# Side-chain replacements in an antibody Fv against a Rhodococcus DUF4440 protein

The target was a DUF4440 domain-containing protein from an unclassified Rhodococcus.

Target sequence: MAIEHVIGLEKALLDPATRSSQTELDRLLDPSFEEIGASGRLWTRREMIAALIDAPESEPIKSANFNGRRIADDIVHVTYETWHEDRHARRSSWWRRVDAGWTLLFHQGTPIQAVARKRSADIKTALPR

Starting Fv, numbered sequentially within VH and VL: VH: QVQLQQSGADLVRPGASVKLSCTASGFTFTSYDIHWVKQRPEQGLEWIGRINPKTGKAKYAPKFQDKATLTADTSSNTAYLQLSSLTSEDTAVYYCGRIGDYDSWGQGTTLTVSS VL: DIVMTQSQKLMSTSVGDRVSITCKASQIVYQFVAWYQQKPGQSPKPLIYLASKRFTGVPDRFTGSGSGTDFTLTINNVQSDDLADYFCLQDFKKPYTFGAGTKLELK

Predicted complex (target, then binder):
């Protein structure tokens, strides 16, 4: 199913091996890709790839509660949650079908905070997610 | 057929070092962290650490930071646990495995440290 | 370190019974709890991940529930093959930590 396949691609983007690979990022990120980070910063495709490639190794991102729905013939919307260090966020992604598969058009993370977060942790981790 | 084949039982003397192996097949070795777990009857199961085979980077539980060294050889799909300065407290069964949605464990290696 | 407490160390049961094994985390771990079965001389066998999801090949009579700090493995219609040690693992925050185990045996 296309939905299950796209959820698999979303999970792949959380994997440190994919996030450090120019080739995989070029394959998975749409030419028009943009992201709104947890800090509210808008990231371009070029900025995001550069930040991910240059990022130091960090703990793997935990993820769960994936849901996908086909909202158009060529668009799948994926929602899920992530936990990374002390940060908890809901995530929304829009994937577009292209000739060779699916590419990520847009991603936004929204912080879930039940306890006050440290300011420095927010700043440090906005870049990678 | 996912498999994690561990090296055979070993008997070693106190103060020595030992290197336990864990050879993977049936999955892409570089795509998954390899975890190591110690089991003793009185102390139960203890997580030692994990290694990312692609990057070679490891993370350790604090109590094993100075005892264990994790390495991986991607040419042979083999992860290694090295234990140093062995004492009787290191007598245990050691498992390698994947933890998470794709959980799988090797058969275990019994290590006996005896004079 | 997050302590995983299995308050029941030994449970006696009969074939056909329903058994519930509990595990309590000292800190929130959300749904990042797994359950394992271990028989003497064997490696741990994964049963449940993400608190409630069964691994492939695990019979439907094994169900996991809970989130946050309180987790339960329920075995319906216990079979003689289910007599084993059961332990939980939190894989939310390193170091990952295991419960001490609950042994299930026949009355």
């Amino acid at each position: 199913m296309a939905i299950e396949h796209v959820i698999g691609l979303e999970k792949a983007l959380l994997d440190p091996a994919t996030r450090s690979s120019q080739t995989e990022l070029d394959r998975l990120l749409d030419p028009s890709f943009e992201e709104i980070g947890a800090s509210g910063r808008l990231w371009t495709r070029r900025e995001m790839i550069a930040a991910l490639i240059d990022a130091p190794e960090s703990e793997p991102i935990k993820s769960a509660n994936f849901n996908g729905r086909r909202i158009a013939d060529d668009i799948v919307h994926v929602t899920y949650e992530t936990w990374h260090e002390d940060r908890h966020a809901r995530r929304s992604s829009w994937w577009r079908r292209v000739d060779a598969g699916w590419t990520l058009l847009f991603h936004q993370g929204t912080p879930i905070q039940a306890v006050a977060r440290k300011r420095s942790a927010d700043i440090k981790t906005a870049l990678p997610r | 057929q996912v498999q994690l084949q561990q090296s055979g039982a070993d008997l070693v003397r106190p103060g020595a070092s030992v290197k336990l192996s864990c050879t993977a097949s049936g999955f892409t070795f570089t795509s998954y962290d390899i975890h190591w777990v110690k089991q003793r009857p009185e102390q139960g199961l203890e997580w030692i650490g994990r290694i990312n085979p692609k990057t070679g980077k490891a993370k350790y539980a604090p109590k094993f930071q100075d005892k264990a060294t994790l390495t991986a050889d991607t040419s042979s799909n083999t992860a290694y646990l090295q234990l140093s300065s062995l004492t009787s407290e290191d007598t245990a069964v050691y498992y390698c495995g994947r933890i998470g949605d794709y959980d799988s464990w090797g058969q275990g290696t019994t290590l006996t440290v005896s004079s | 370190d997050i302590v995983m407490t299995q308050s029941q160390k030994l449970m006696s049961t009969s074939v056909g019974d329903r058994v519930s094994i509990t595990c309590k985390a000292s800190q929130i771990v959300y749904q990042f709890v797994a359950w394992y079965q271990q028989k003497p001389g064997q490696s741990p066998k994964p049963l449940i991940y993400l608190a409630s999801k069964r691994f492939t090949g695990v019979p439907d009579r094994f169900t996991g529930s809970g989130s946050g700090t309180d987790f339960t493995l329920t075995i319906n219609n216990v079979q003689s093959d289910d007599l084993a040690d059961y332990f939980c693992l939190q894989d939310f925050k390193k170091p990952y930590t295991f419960g001490a185990g609950t042994k299930l045996e026949l009355k």

All structures, and all judgments of whether binding rose, fell or held, were computed rather than measured.

## VH D33L + VH K54T

With VH D33L + VH K54T, predicted affinity was about level with the starting Fv, which remained the reference. In CDR-H1, D33 had grazed target P60, whereas leucine packed against P16. In CDR-H2, position 54 traded slight contact with target A17 for packing on S21. VH N52 gained a hydrogen bond to target S20, but VL Q31 and Y96 lost theirs, perhaps offsetting the gains.

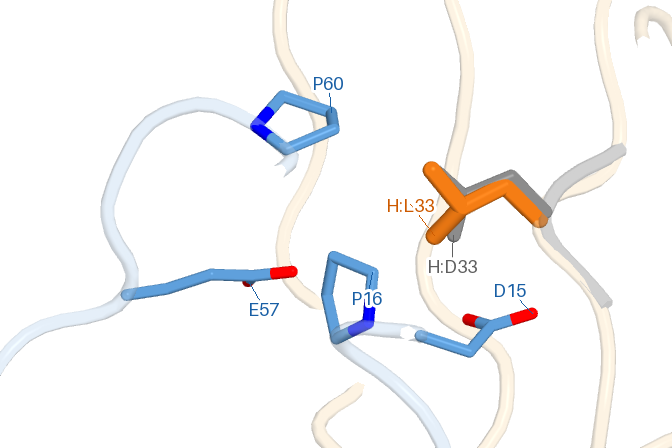
VH D33L (old side chain gray, new orange) with target D15, P16, E57 and P60 (blue). In every panel, a dashed line is a polar contact in that particular model; a bond that most other predictions lack is treated as absent in the text.

## VH D33L + VH T55N + VL Q31M

VH D33L + VH T55N + VL Q31M was computed to be unfavorable. Methionine could not reproduce the side-chain hydrogen bond from VL Q31, in CDR-L1, to target N65, while VH T55 had only brushed target E57. No reliable pose emerged, so the cause remained unclear.

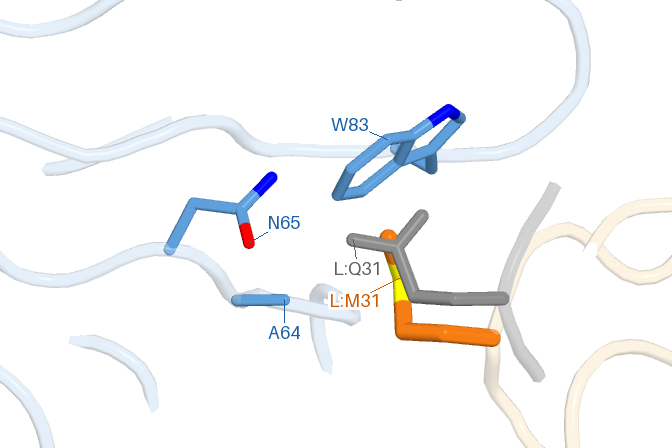
VL Q31M with target A64, N65 and W83.

## VL Y30A + VL F92D

Predicted affinity fell sharply with VL Y30A + VL F92D. Both original rings, in CDR-L1 and CDR-L3 respectively, had rested against target W83, and Y30 also against H88. The design could not be placed with confidence, but stripping two aromatic partners from a tryptophan was a plausible cause.

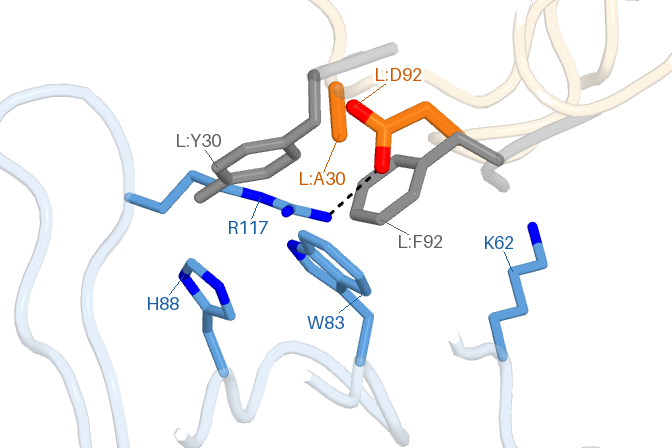
VL Y30A + VL F92D with target K62, W83, H88 and R117.

## VH T55Y + VH K59D + VL Y96W

VH T55Y + VH K59D + VL Y96W left computed binding essentially unchanged. VH K59 and VL K94 lost their salt bridges to target E59, and VL W96 only skimmed target K62, to which the tyrosine had hydrogen-bonded. The pose shifted, with VH Y55 packing on target A17 and VH K54 pairing with E24, which may have compensated.

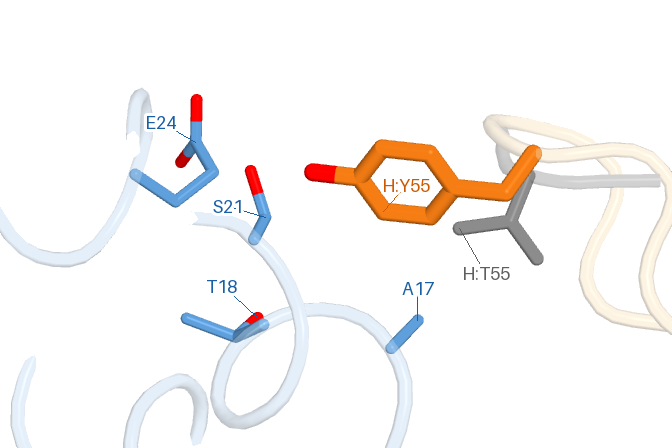
VH T55Y with target A17, T18, S21 and E24.

## VH K57A + VH Y102F + VL K94S

VH K57A + VH Y102F + VL K94S was predicted to be neutral. VH A57 still packed on target E57, and neither ring at VH 102, in CDR-H3, made steady contact. VL S94 hydrogen-bonded to target E59 in place of the lysine's salt bridge. VH D101 gained a salt bridge to target K11, while VL Y96 lost its bond to K62.

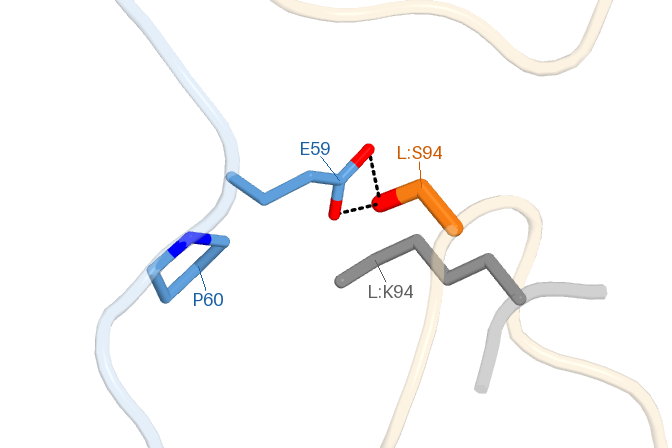
VL K94S with target E59 and P60.

## VH K57R + VL Y30S + VL D91Q

VH K57R + VL Y30S + VL D91Q brought a large predicted loss and no dependable pose. VH K57 had packed on target E57, and VL D91 had made a backbone hydrogen bond to K62. As with VL Y30A, a ring beside target W83 was removed, making position 30 a suspect, though not an isolated one.

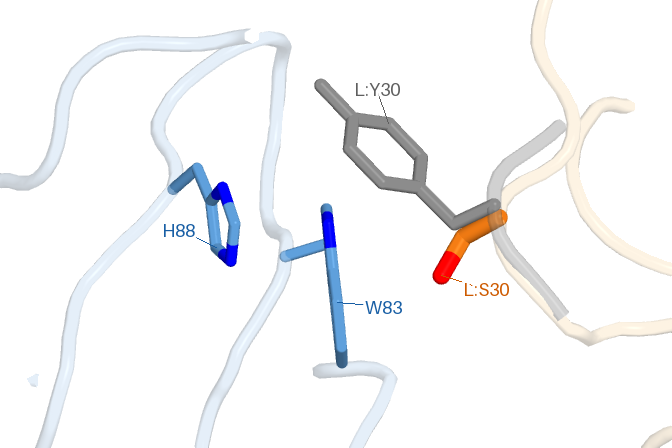
VL Y30S with target W83 and H88.

## VH R50K + VH T55S + VL D91P

Computed binding held steady with VH R50K + VH T55S + VL D91P. The salt bridge from VH 50 moved from target E57 to E59, and VH S55 packed on E57. VL P91 kept the backbone hydrogen bond to target K62, suggesting that this bond did not require aspartate. The starting Fv was still the reference.

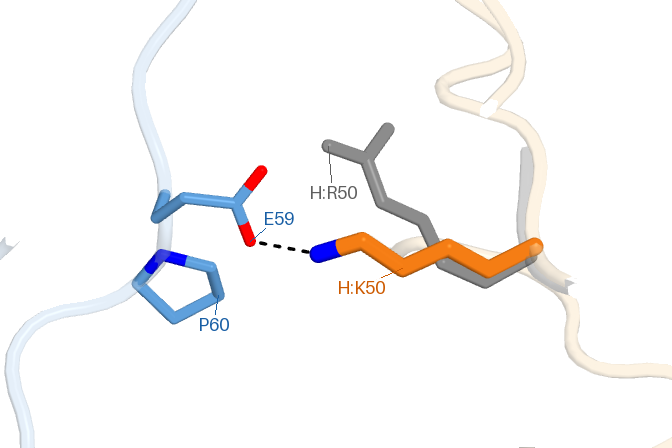
VH R50K with target E59 and P60.

## VH Y102S + VL K94S

VH Y102S + VL K94S produced a predicted gain and became the reference. VL S94 again hydrogen-bonded to target E59, VH D101 paired with K11, and VH R50 packed on P60. VL Q31 exchanged its bond to target N65 for packing on W83. VH 102 made no steady contact before or after, and the neutral design containing VL K94S had shown similar changes, so the contacts did not readily explain the gain.

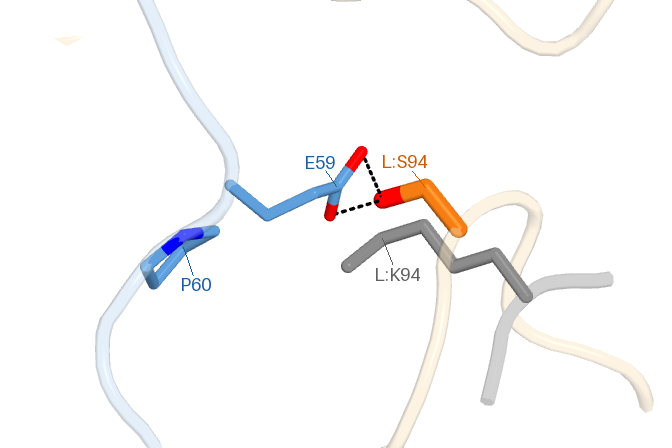
VL K94S with target E59 and P60.

## VL F32H + VL F92E

VL F32H + VL F92E made little difference to predicted affinity and was not retained. VL F32 had lain across target K62, S63, A64 and W83. Histidine stayed against W83 and hydrogen-bonded to K62 and the E85 backbone, whereas VL E92 gave up the phenylalanine's packing on K62 and W83. In the shifted pose, new VH contacts with target D15, T18 and S20 may have balanced lost salt bridges to K11 and E59.

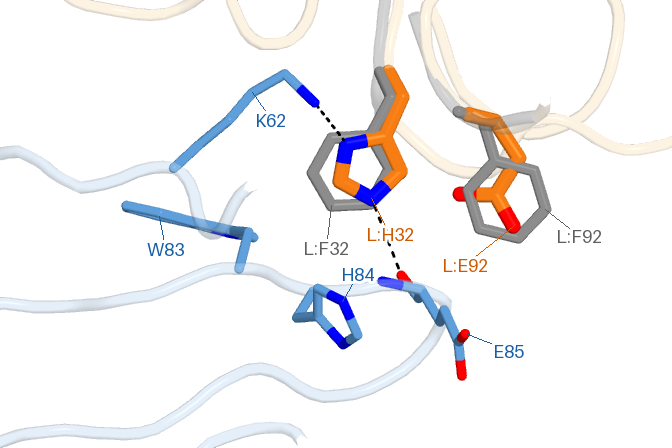
VL F32H + VL F92E with target K62, W83, H84 and E85.

## VL F92L + VL S94D

Computed binding went down with VL F92L + VL S94D. Leucine preserved the packing on target K62 and W83, but aspartate lay against E59 without the serine's hydrogen bond. Repulsion between carboxylates was a likely cost, apparently not repaid by a new salt bridge from VL K93 to target D86.

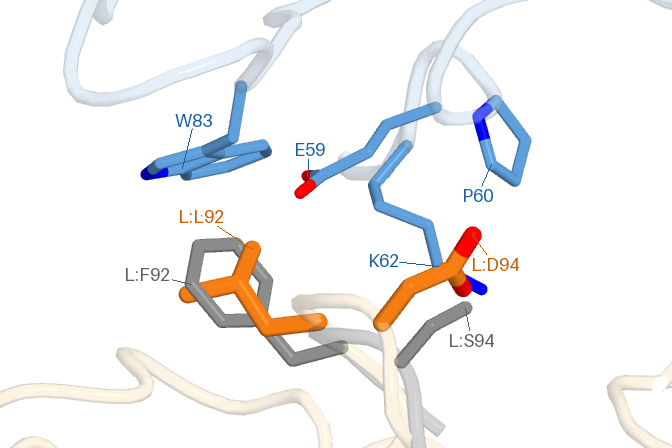
VL F92L + VL S94D with target E59, P60, K62 and W83.

## VH D33L + VH K54T + VL Y30F

Predicted affinity rose with VH D33L + VH K54T + VL Y30F, and this design became the reference. VH D33 had sat near the like-charged target D15, and leucine instead offered nonpolar packing on P16. VH T54 moved its packing from target A17 to S20 and S21, VH N52 hydrogen-bonded to S20, and VL F30 kept a ring against W83. The VH pair had been neutral in the starting Fv, so the gain may have depended on VL Y30F or the replacements already adopted.

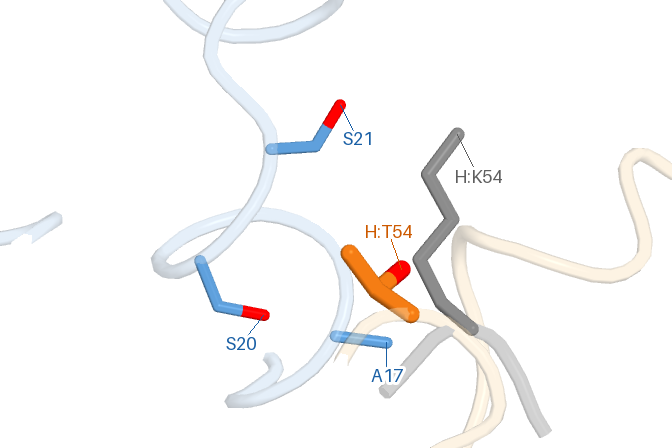
VH K54T with target A17, S20 and S21.

## VH Y32H + VL Q31M

VH Y32H + VL Q31M was computed to be favorable and was carried forward. Contacts were unchanged: VH 32 grazed target D15 and A17, and VL 31 packed on A64 and W83. With the bond to target N65 already gone, methionine may have suited this nonpolar patch better than an amide, although neither replacement was tested alone.

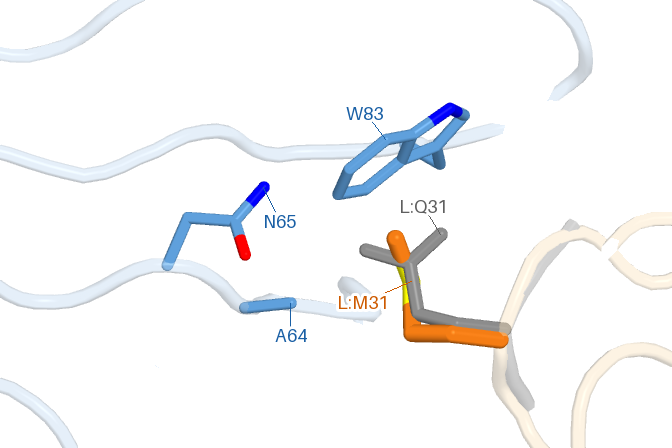
VL Q31M with target A64, N65 and W83.

## VH N52L + VH T55R + VL F32Y

Computed binding dropped steeply with VH N52L + VH T55R + VL F32Y, and the Fv adopted a different pose. VH N52 had hydrogen-bonded to target S20 and the P16 backbone, which a leucine side chain could not do. L52 packed on target E57 instead, and VH R55 formed a salt bridge there. VL Y32 bonded to the target S63 backbone but lost the packing on A64 and W83. Either chain's losses could have been responsible.

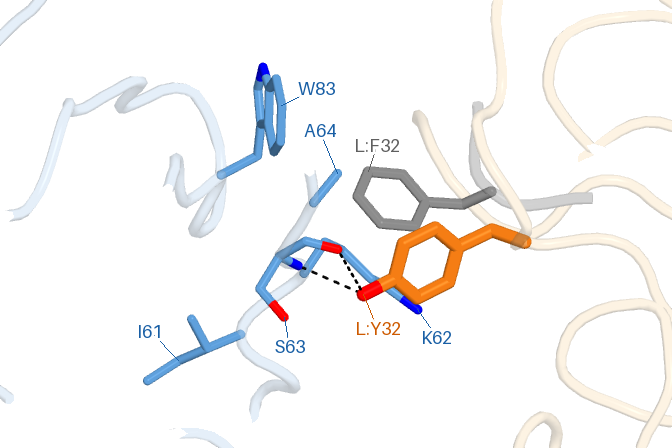
VL F32Y with target I61, K62, S63, A64 and W83.

## VH N52Y + VH T54F + VL F30V

VH N52Y + VH T54F + VL F30V was computed to be strongly unfavorable. The new VH rings packed on target P16 and S20, but the hydrogen bonds from N52, and from T54 to the A17 backbone, disappeared. VL V30 still touched target W83. As the pose shifted, VH L33 left target P16 and VH R50 left E59 and P60, suggesting that bulky rings fitted poorly against this helix.

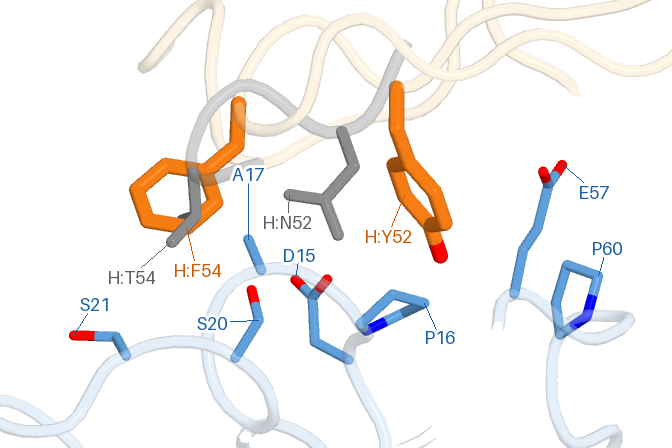
VH N52Y + VH T54F with target D15, P16, A17, S20, S21, E57 and P60.

## The final design and the target's preferences

The best design carried VH Y32H + D33L + K54T + Y102S and VL Y30F + Q31M + K94S. Its predicted binding far exceeded that of the starting Fv, and its interface was modelled with moderate confidence.

Final Fv: VH: QVQLQQSGADLVRPGASVKLSCTASGFTFTSHLIHWVKQRPEQGLEWIGRINPTTGKAKYAPKFQDKATLTADTSSNTAYLQLSSLTSEDTAVYYCGRIGDSDSWGQGTTLTVSS VL: DIVMTQSQKLMSTSVGDRVSITCKASQIVFMFVAWYQQKPGQSPKPLIYLASKRFTGVPDRFTGSGSGTDFTLTINNVQSDDLADYFCLQDFKSPYTFGAGTKLELK

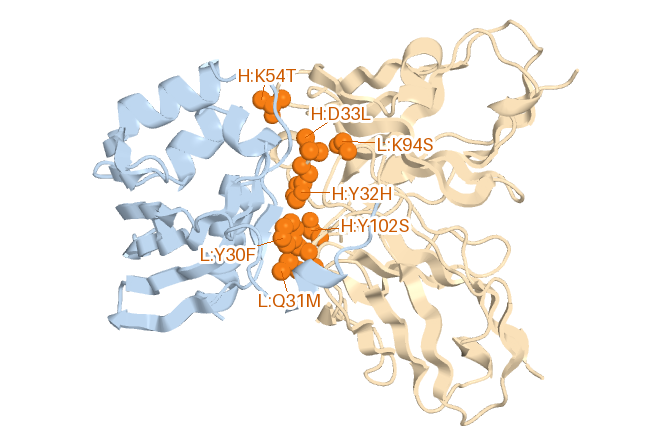
The final complex, with the target pale blue, the Fv pale orange and side chains differing from the start as orange spheres.

Around target P16 to S21, the predictions favored leucine at VH 33 and compact hydrogen-bonding residues at VH 52 and 54. At the acidic loop bearing target E57 and E59, they favored basic residues at VH 50 and 59 and serine at VL 94, although VH K59 could be lost in a shifted pose. VH D101 supplied a counter-charge for target K11.

On the strands bearing target K62, A64 and W83, the predictions favored rings at VL 30 and 32, methionine at VL 31 and phenylalanine at VL 92, with the VL 91 backbone bonding to K62. They argued against small residues at VL 30, an acid at VL 94 and bulky hydrophobic residues at VH 52 and 54. Because every design combined replacements, each of these preferences remained an inference.